Side-chain edits in a minibinder against a CR-type domain-containing protein

The starting design is a helical, 79-residue minibinder that lays its second and third helices across a CR-type domain-containing protein from the Patescibacteria group.

Target sequence: MSHPELKGDRCPKCNGSGCVVTKDGSGLPVSASCASCSGTGIVNSPNACPKCKGSGTVEVDTGMFIMENDCDECNGTGLKSK

Starting design: SNAEEAIRAMERNGIPRHITARARRAYHRYRVAKQAAQTPEQRERVRALRAFLIYNIRRIARRLRREQPRAAREILRLL

Modelled complex:
């Protein structure tokens, strides 16, 4: 793909990784998407798609785990349409 | 692992980091859960996370097929 880059600053909460470790209700360590950057590792983006906030996906809760569908506004690119 | 190699192949082929981050998040979820799982219930969750990881990598590779078919084939071969 000839893909333009998502612009912005490194997310300080996750240090650019897009993930944080938390614990579930039983105390098991689990990885979760960083809410501060919507899992992108990037904040303050001038060109992020506003619906998916740059991730290119929207989450669907299946009850067993979270799945991700392609964002229909940016067609999975994570970038604003102009 | 084969999934990590596929993610590295995405990065080598110049796929933007915010797109590959999806697969890396799923990989990290799987790795953390795999190392921590002790009960049969937790091990079943690890299997589901692995399936979701592979699904994420395949979705990214299928989107590449039109513009970078060799990269898409390399990524899928590694799974």
């Amino acid at each position: 793909m000839s893909h333009p880059e998502l612009k912005g600053d490194r997310c300080p909460k996750c240090n650019g990784s897009g993930c944080v470790v938390t614990k579930d209700g039983s105390g098991l360590p689990v990885s979760a998407s960083c809410a501060s950057c919507s899992g992108t590792g990037i904040v303050n983006s001038p060109n992020a798609c506003p619906k998916c906030k740059g991730s290119g996906t929207v989450e669907v809760d299946t009850g067993m785990f979270i799945m991700e569908n392609d964002c229909d506004e940016c067609n999975g690119t994570g970038l604003k349409s102009k | 692992s084969n999934a990590e190699e596929a993610i590295r192949a995405m990065e080598r082929n110049g796929i933007p980091r915010h797109i590959t981050a999806r697969a890396r998040r799923a990989y990290h979820r799987y790795r953390v859960a795999k190392q921590a799982a002790q009960t049969p219930e937790q091990r079943e969750r690890v299997r589901a996370l692995r399936a979701f990881l592979i699904y994420n990598i395949r979705r990214i590779a299928r989107r590449l097929r039109r513009e970078q078919p060799r990269a898409a084939r390399e990524i899928l071969r590694l799974l």

On binder helix 2, His28, Val32 and Ala36 rest on target strands carrying Cys19 and Leu28 to Ser31. On helix 3, Ala48 and Phe52 meet target Phe65. Binder Arg25 pairs with target Glu68, and binder Arg22, Arg59 and Arg63 with target Asp70, while binder Pro16 and His18 lie near the target's N-terminus. Every structure and binding outcome here is computed, and nothing has been measured. Each trial edits the best binder so far, called the parent.

Trial 1 makes V32K, where the binder's valine packs against target Pro29 and Val30. The predicted verdict on K32 is that binding worsens. The variant has no reliably modelled placement on the target. A long, charged lysine probably suits this nonpolar patch less well than a compact valine.

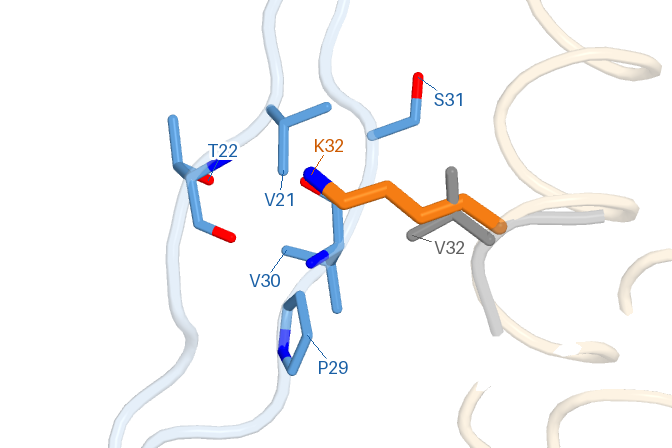
V32K overlaid on the parent's pose near target Pro29, Val30 and Ser31, with the old side chain gray, the new one orange and target residues blue. Dashes in these pictures mark polar contacts in a single prediction; the text goes by what most predictions agree on, which may be fewer bonds.

Trial 2 makes R43S, replacing a helix 3 arginine that has no lasting contact with the target. There is reason to expect that R43S makes binding much stronger. Ser43 also stays clear of the target, but binder Arg45 now packs on target Met64, and binder Glu67 hydrogen-bonds to target Ser2. The effect appears indirect, perhaps because one fewer charge on an arginine-rich helix lets it settle differently. This variant becomes the parent.

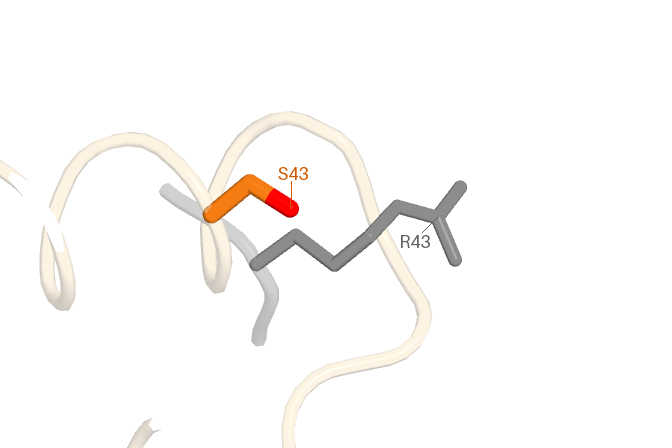
R43S, with no target residue near enough to be drawn.

Trial 3 makes F52E, where the binder's aromatic ring lies against target Phe65, Met67 and Glu68. Following F52E, the binder is predicted to bind more weakly. Glu52 keeps no stable contact. Binder Arg29 also loses a salt bridge to target Glu59 and its packing on Ile66, and binder Arg45 leaves Met64. The likely cost is the loss of a broad hydrophobic surface, compounded by placing an acid near target Glu68.

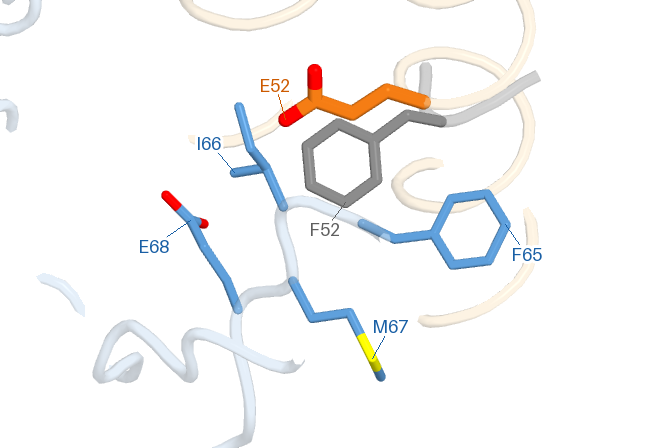
F52E beside target Phe65, Ile66, Met67 and Glu68.

Trial 4 makes A48M, enlarging a binder alanine that touches target Phe65. Predicted affinity after A48M is greatly reduced. Met48 reaches both Met64 and Phe65 of the target, a seemingly good hydrophobic match, so the contacts do not explain the loss in this parent.

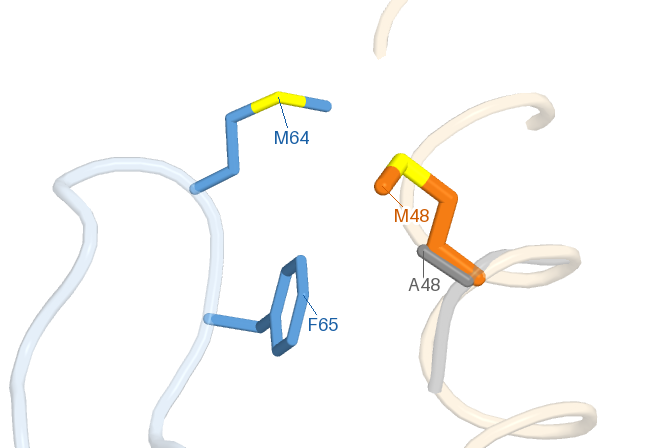
A48M beside target Met64 and Phe65.

Trial 5 makes V32D at the valine that, in this parent, covers target Pro29, Val30 and Ser31. The variant's modelled affinity is far lower than the parent's, and its position on the target is uncertain. Since charges of both signs fare poorly here, the site probably needs nonpolar packing. Aspartate is also costly to strip of water and tends to weaken helices.

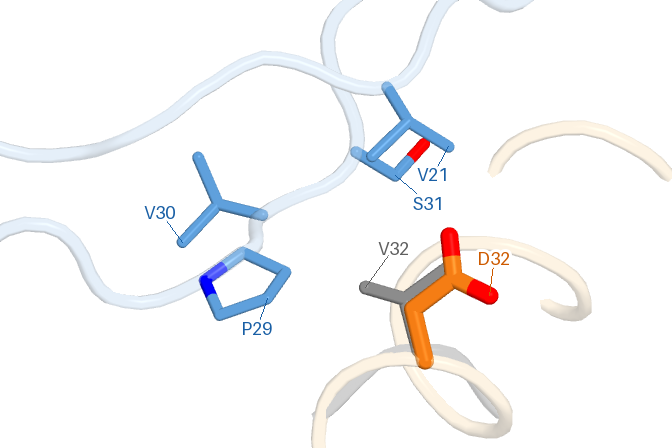
V32D overlaid on the parent's pose near target Val21, Pro29, Val30 and Ser31.

Trial 6 combines H28Q+E44L. Binder His28 packs on target Cys19 and Ser31 and hydrogen-bonds to the serine, while binder Glu44 only grazes target Met64. The computed verdict is that binding is much worse, and no dependable bound arrangement emerges. Losing the histidine's fit or exposing a leucine could contribute, but the two cannot be separated.

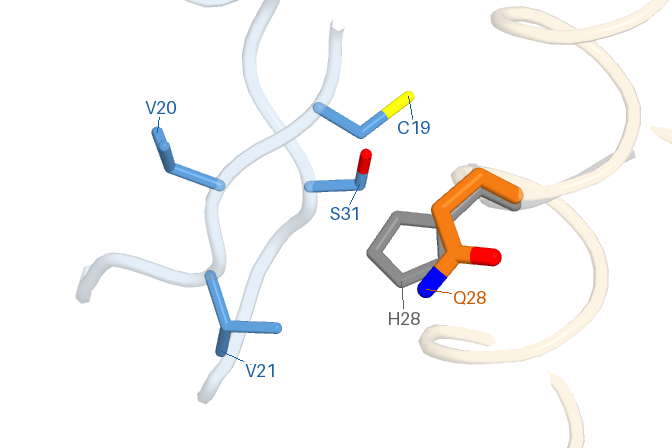
H28Q overlaid on the parent's pose near target Cys19, Val20, Val21 and Ser31.

Trial 7 combines H28Q+F52E, changing the binder histidine on target Cys19 and Ser31 and the phenylalanine on target Phe65, Met67 and Glu68. The pair is expected to make binding much weaker. Gln28 retains only Cys19 and Glu52 only Phe65, while binder Arg29 again loses Glu59 and Ile66, and Arg45 loses Met64. The drop exceeds that for F52E alone, suggesting that losing Ser31 matters when helix 3 is already weakened.

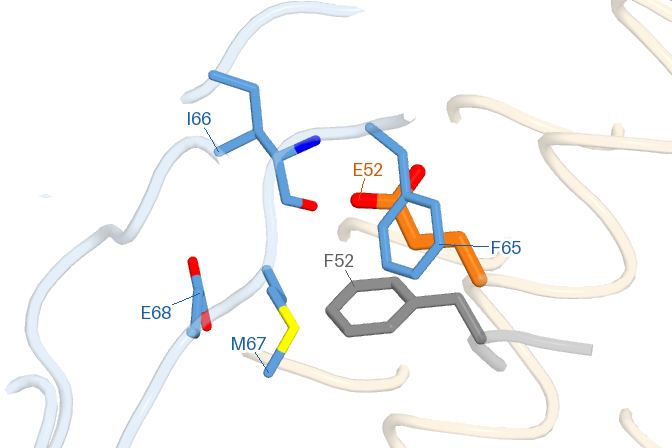
F52E from the H28Q+F52E variant, beside target Phe65 to Glu68.

Trial 8 makes F52A, cutting the ring that spans target Phe65, Met67 and Glu68 down to a methyl group. Following F52A, the binder is predicted to bind more weakly. Ala52 reaches only Phe65. Binder Ile19 gains contact with target Thr77, and binder Glu67 loses its bond to Ser2. Because alanine adds no charge, the ring's own packing seems to be what this position needs.

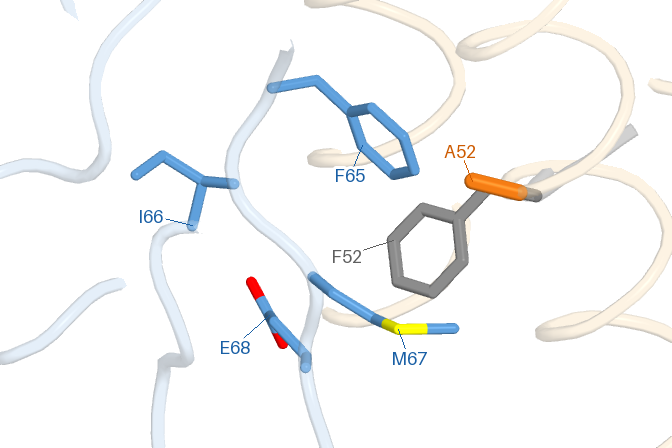
F52A beside target Phe65, Ile66, Met67 and Glu68.

Trial 9 makes H28R at the binder histidine that touches target Cys19 and hydrogen-bonds to Ser31. Computed affinity after H28R is sharply reduced, and the complex cannot be modelled with confidence. Arginine can donate hydrogen bonds too, but it may be too long for the site, and it adds charge beside binder Arg25 and Arg29.

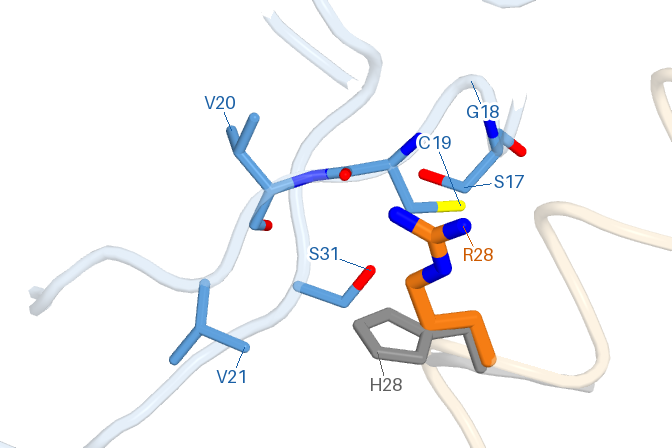
H28R overlaid on the parent's pose near target Ser17 to Val21 and Ser31.

Trial 10 makes R45I, where the binder's arginine packs on target Met64. The variant's predicted affinity is far below the parent's, with no well-defined binding position. Although isoleucine is hydrophobic like the methionine, its short, branched side chain may lack the reach of arginine, and it offers no polar tip.

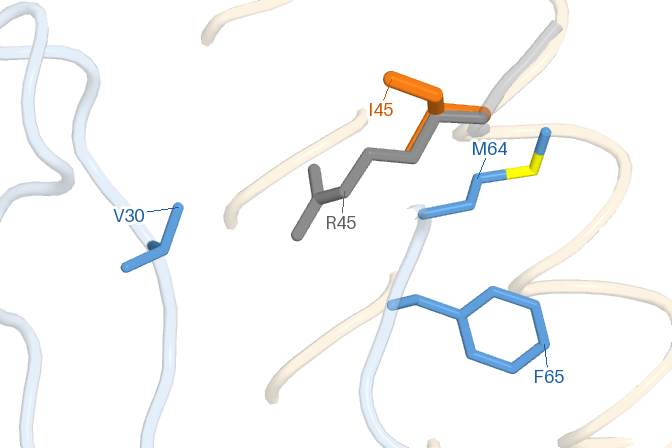
R45I overlaid on the parent's pose near target Val30, Met64 and Phe65.

Trial 11 makes R17H, replacing a binder arginine that sits close to the like charge of target Arg10. The modelled verdict is that binding worsens greatly, and the variant finds no convincing placement. Relief of repulsion would point the other way, so the parent's contacts leave this result unexplained.

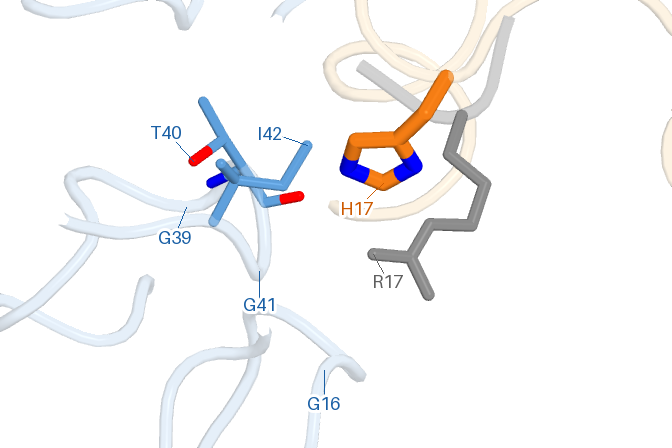
R17H overlaid on the parent's pose near target Gly16 and Gly39 to Ile42.

Trial 12 makes P16L in the binder loop before helix 2, where proline packs on target His3 and Glu5. There is reason to expect that P16L makes binding far weaker. The prediction gives no trustworthy complex. Proline restricts the backbone and often helps start a helix, so leucine may loosen the turn that positions the next residues.

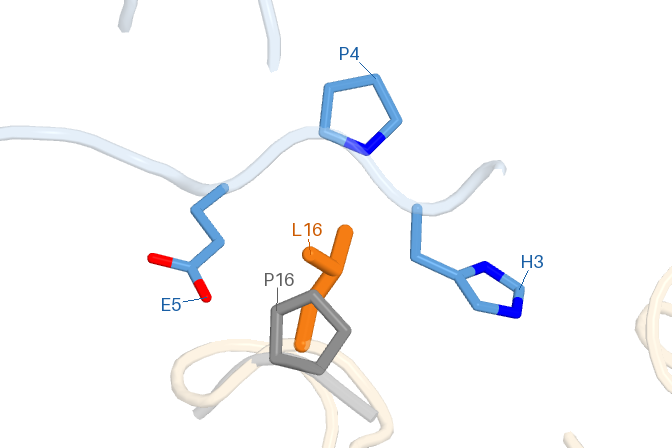
P16L overlaid on the parent's pose near target His3, Pro4 and Glu5.

Trial 13 makes E67Y, at the helix 3 glutamate that hydrogen-bonds to target Ser2. Following E67Y, the binder is predicted to bind much more weakly, and where it would sit is unclear. A bulky ring may fit poorly at this edge, or the arginine-rich helix may need the negative charge.

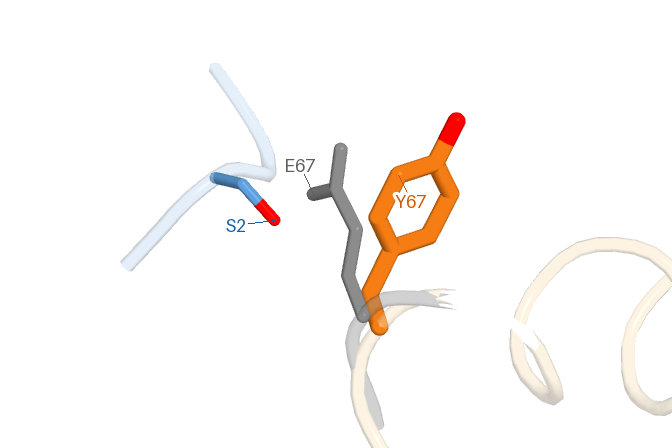
E67Y overlaid on the parent's pose near target Ser2.

Trial 14 combines R25F+R63S. Binder Arg25 packs on target Cys19 and Gly39, bonds to the Gly39 backbone and pairs with Glu68. Binder Arg63 pairs with target Asp70 and bonds to the Asn75 backbone. Predicted affinity after these edits is greatly reduced, with no credible docking arrangement. Neither replacement can form a salt bridge, which plausibly explains the loss, though each edit's share is unknown.

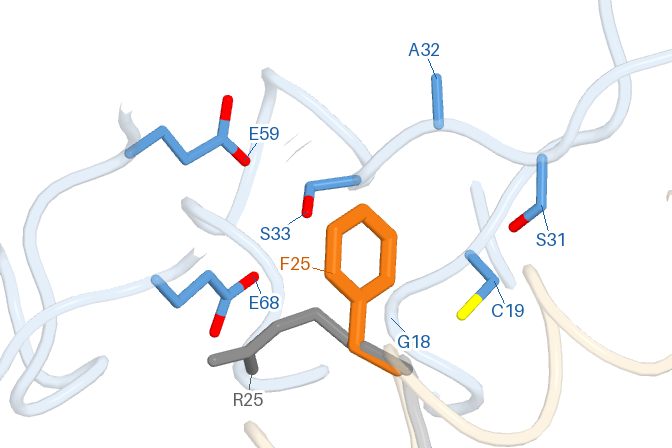
R25F overlaid on the parent's pose near target Cys19, Ser31, Ser33, Glu59 and Glu68.

Trial 15 combines R65E+E67D. Binder Arg65 has no persistent target contact, and binder Glu67 hydrogen-bonds to target Ser2. The variant's computed affinity is higher than the parent's. Glu65 remains off the interface, Asp67 only brushes Ser2, and binder Arg22 loses a hydrogen bond to the target's Glu68 backbone. These contacts do not account for the gain. A better charge balance on helix 3 might, but neither edit can be credited alone. Both carry forward into the new parent.

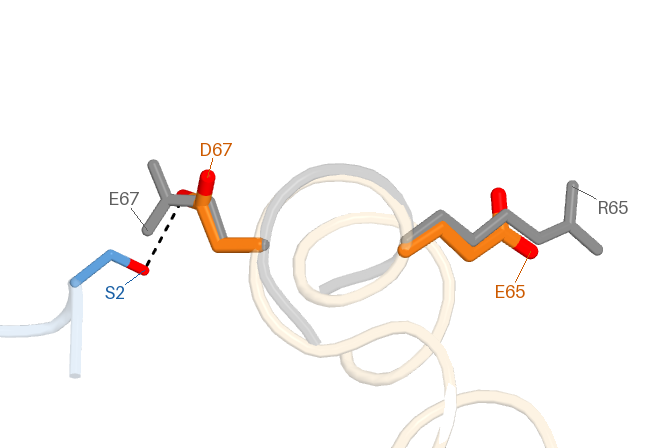
R65E and E67D, with target Ser2.

Trial 16 combines A48M+F52E, changing the binder alanine on target Phe65 and the phenylalanine across Phe65, Met67 and Glu68. The predicted verdict is that binding is far worse. Met48 packs on Met64 and Phe65, but Glu52 merely skims Ile66. Binder Arg29 loses Glu59 and Ile66, and Arg45 loses Met64. Binder Arg25 gains target Ser33 and Arg22 regains its backbone bond, yet neither these contacts nor the methionine appear to replace the ring.

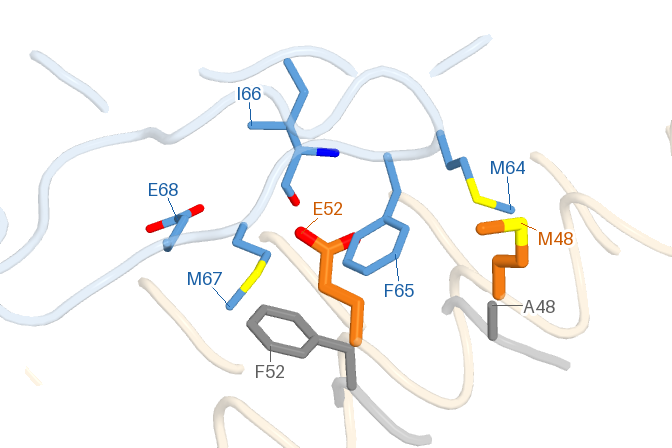
A48M and F52E beside target Met64 to Glu68.

Trial 17 repeats H28Q+F52E on the current parent, where the histidine still holds target Cys19 and Ser31 and the phenylalanine covers Phe65, Met67 and Glu68. The pair is again expected to make binding much weaker. Gln28 keeps only Cys19, and Glu52 has glancing contact with Ile66, Met67 and Glu68. Binder Arg25 picks up Ser33, but the same Arg29 and Arg45 contacts disappear. Their loss in every F52E variant suggests that an acid here disturbs the surrounding interface.

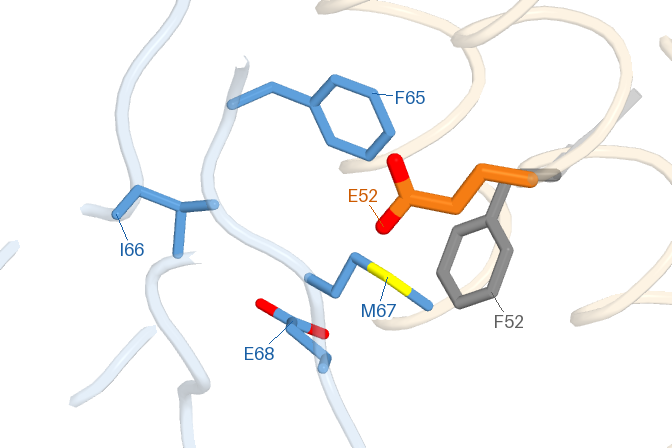
F52E from the H28Q+F52E variant, beside target Phe65, Ile66, Met67 and Glu68.

Trial 18 combines H28Q+A48M, altering the binder histidine on target Cys19 and Ser31 and the alanine on target Phe65. Following these edits, the binder is predicted to bind about as strongly as before, and the parent is retained. Gln28 touches only Cys19, while Met48 contacts Met64 and Phe65. Neither the Ser31 hydrogen bond nor a small residue at 48 is therefore indispensable. The contrast with A48M alone could reflect the changed parent or compensation between the edits.

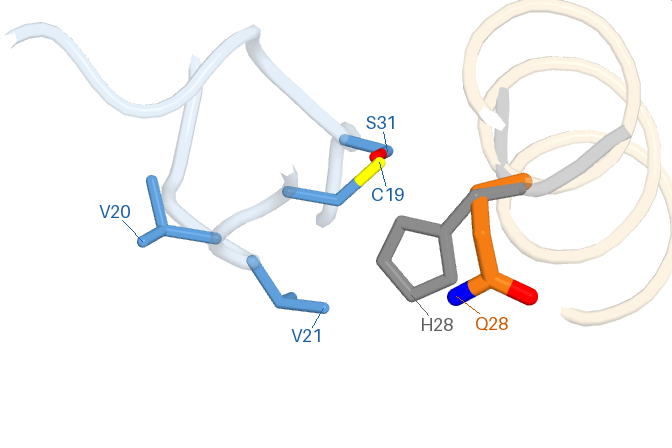
H28Q from the H28Q+A48M variant, beside target Cys19, Val20, Val21 and Ser31.

The best design overall carries R43S+R65E+E67D. It has a confidently modelled interface and is predicted to bind far more strongly than the starting design.

Final design: SNAEEAIRAMERNGIPRHITARARRAYHRYRVAKQAAQTPEQSERVRALRAFLIYNIRRIARRLERDQPRAAREILRLL

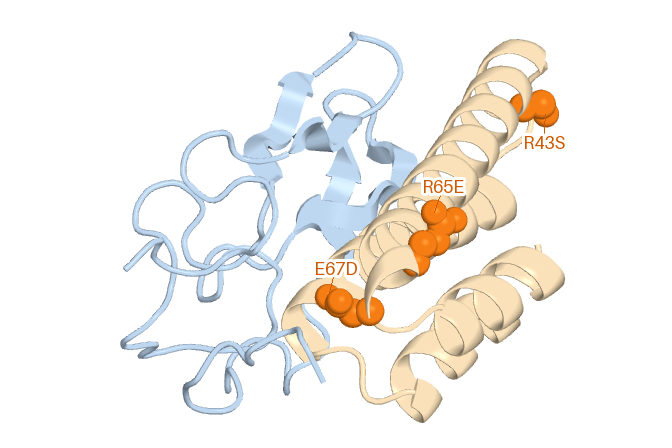
The final complex, with the target pale blue, the binder pale orange and side chains that differ from the start shown as orange spheres.

For this target, the predictions favor two nonpolar anchors on the binder: a compact valine at 32 against target Pro29 and Val30, and an aromatic ring at 52 across target Phe65, Met67 and Glu68. Charge at either site, or trimming the ring, is disfavored. Around them, binder arginines meet the target's acids, with Arg25 on Glu68, Arg29 on Glu59, and Arg22, Arg59 and Arg63 on Asp70, although only Arg25 and Arg63 are tested, and only together.

The predictions also favor keeping binder Pro16, Arg17 and Arg45, the last two of which bond to the backbone of target Gly16 and Met64, respectively, in the final model. Histidine at 28 and alanine at 48 are the safer choices, though glutamine and methionine are tolerated together in the final background. Arginine at 28 and tyrosine at 67, where an acid serves, are best avoided. Both predicted gains involve removing a helix 3 arginine that has no steady target contact, which suggests preserving the interface while trimming surplus positive charge away from it.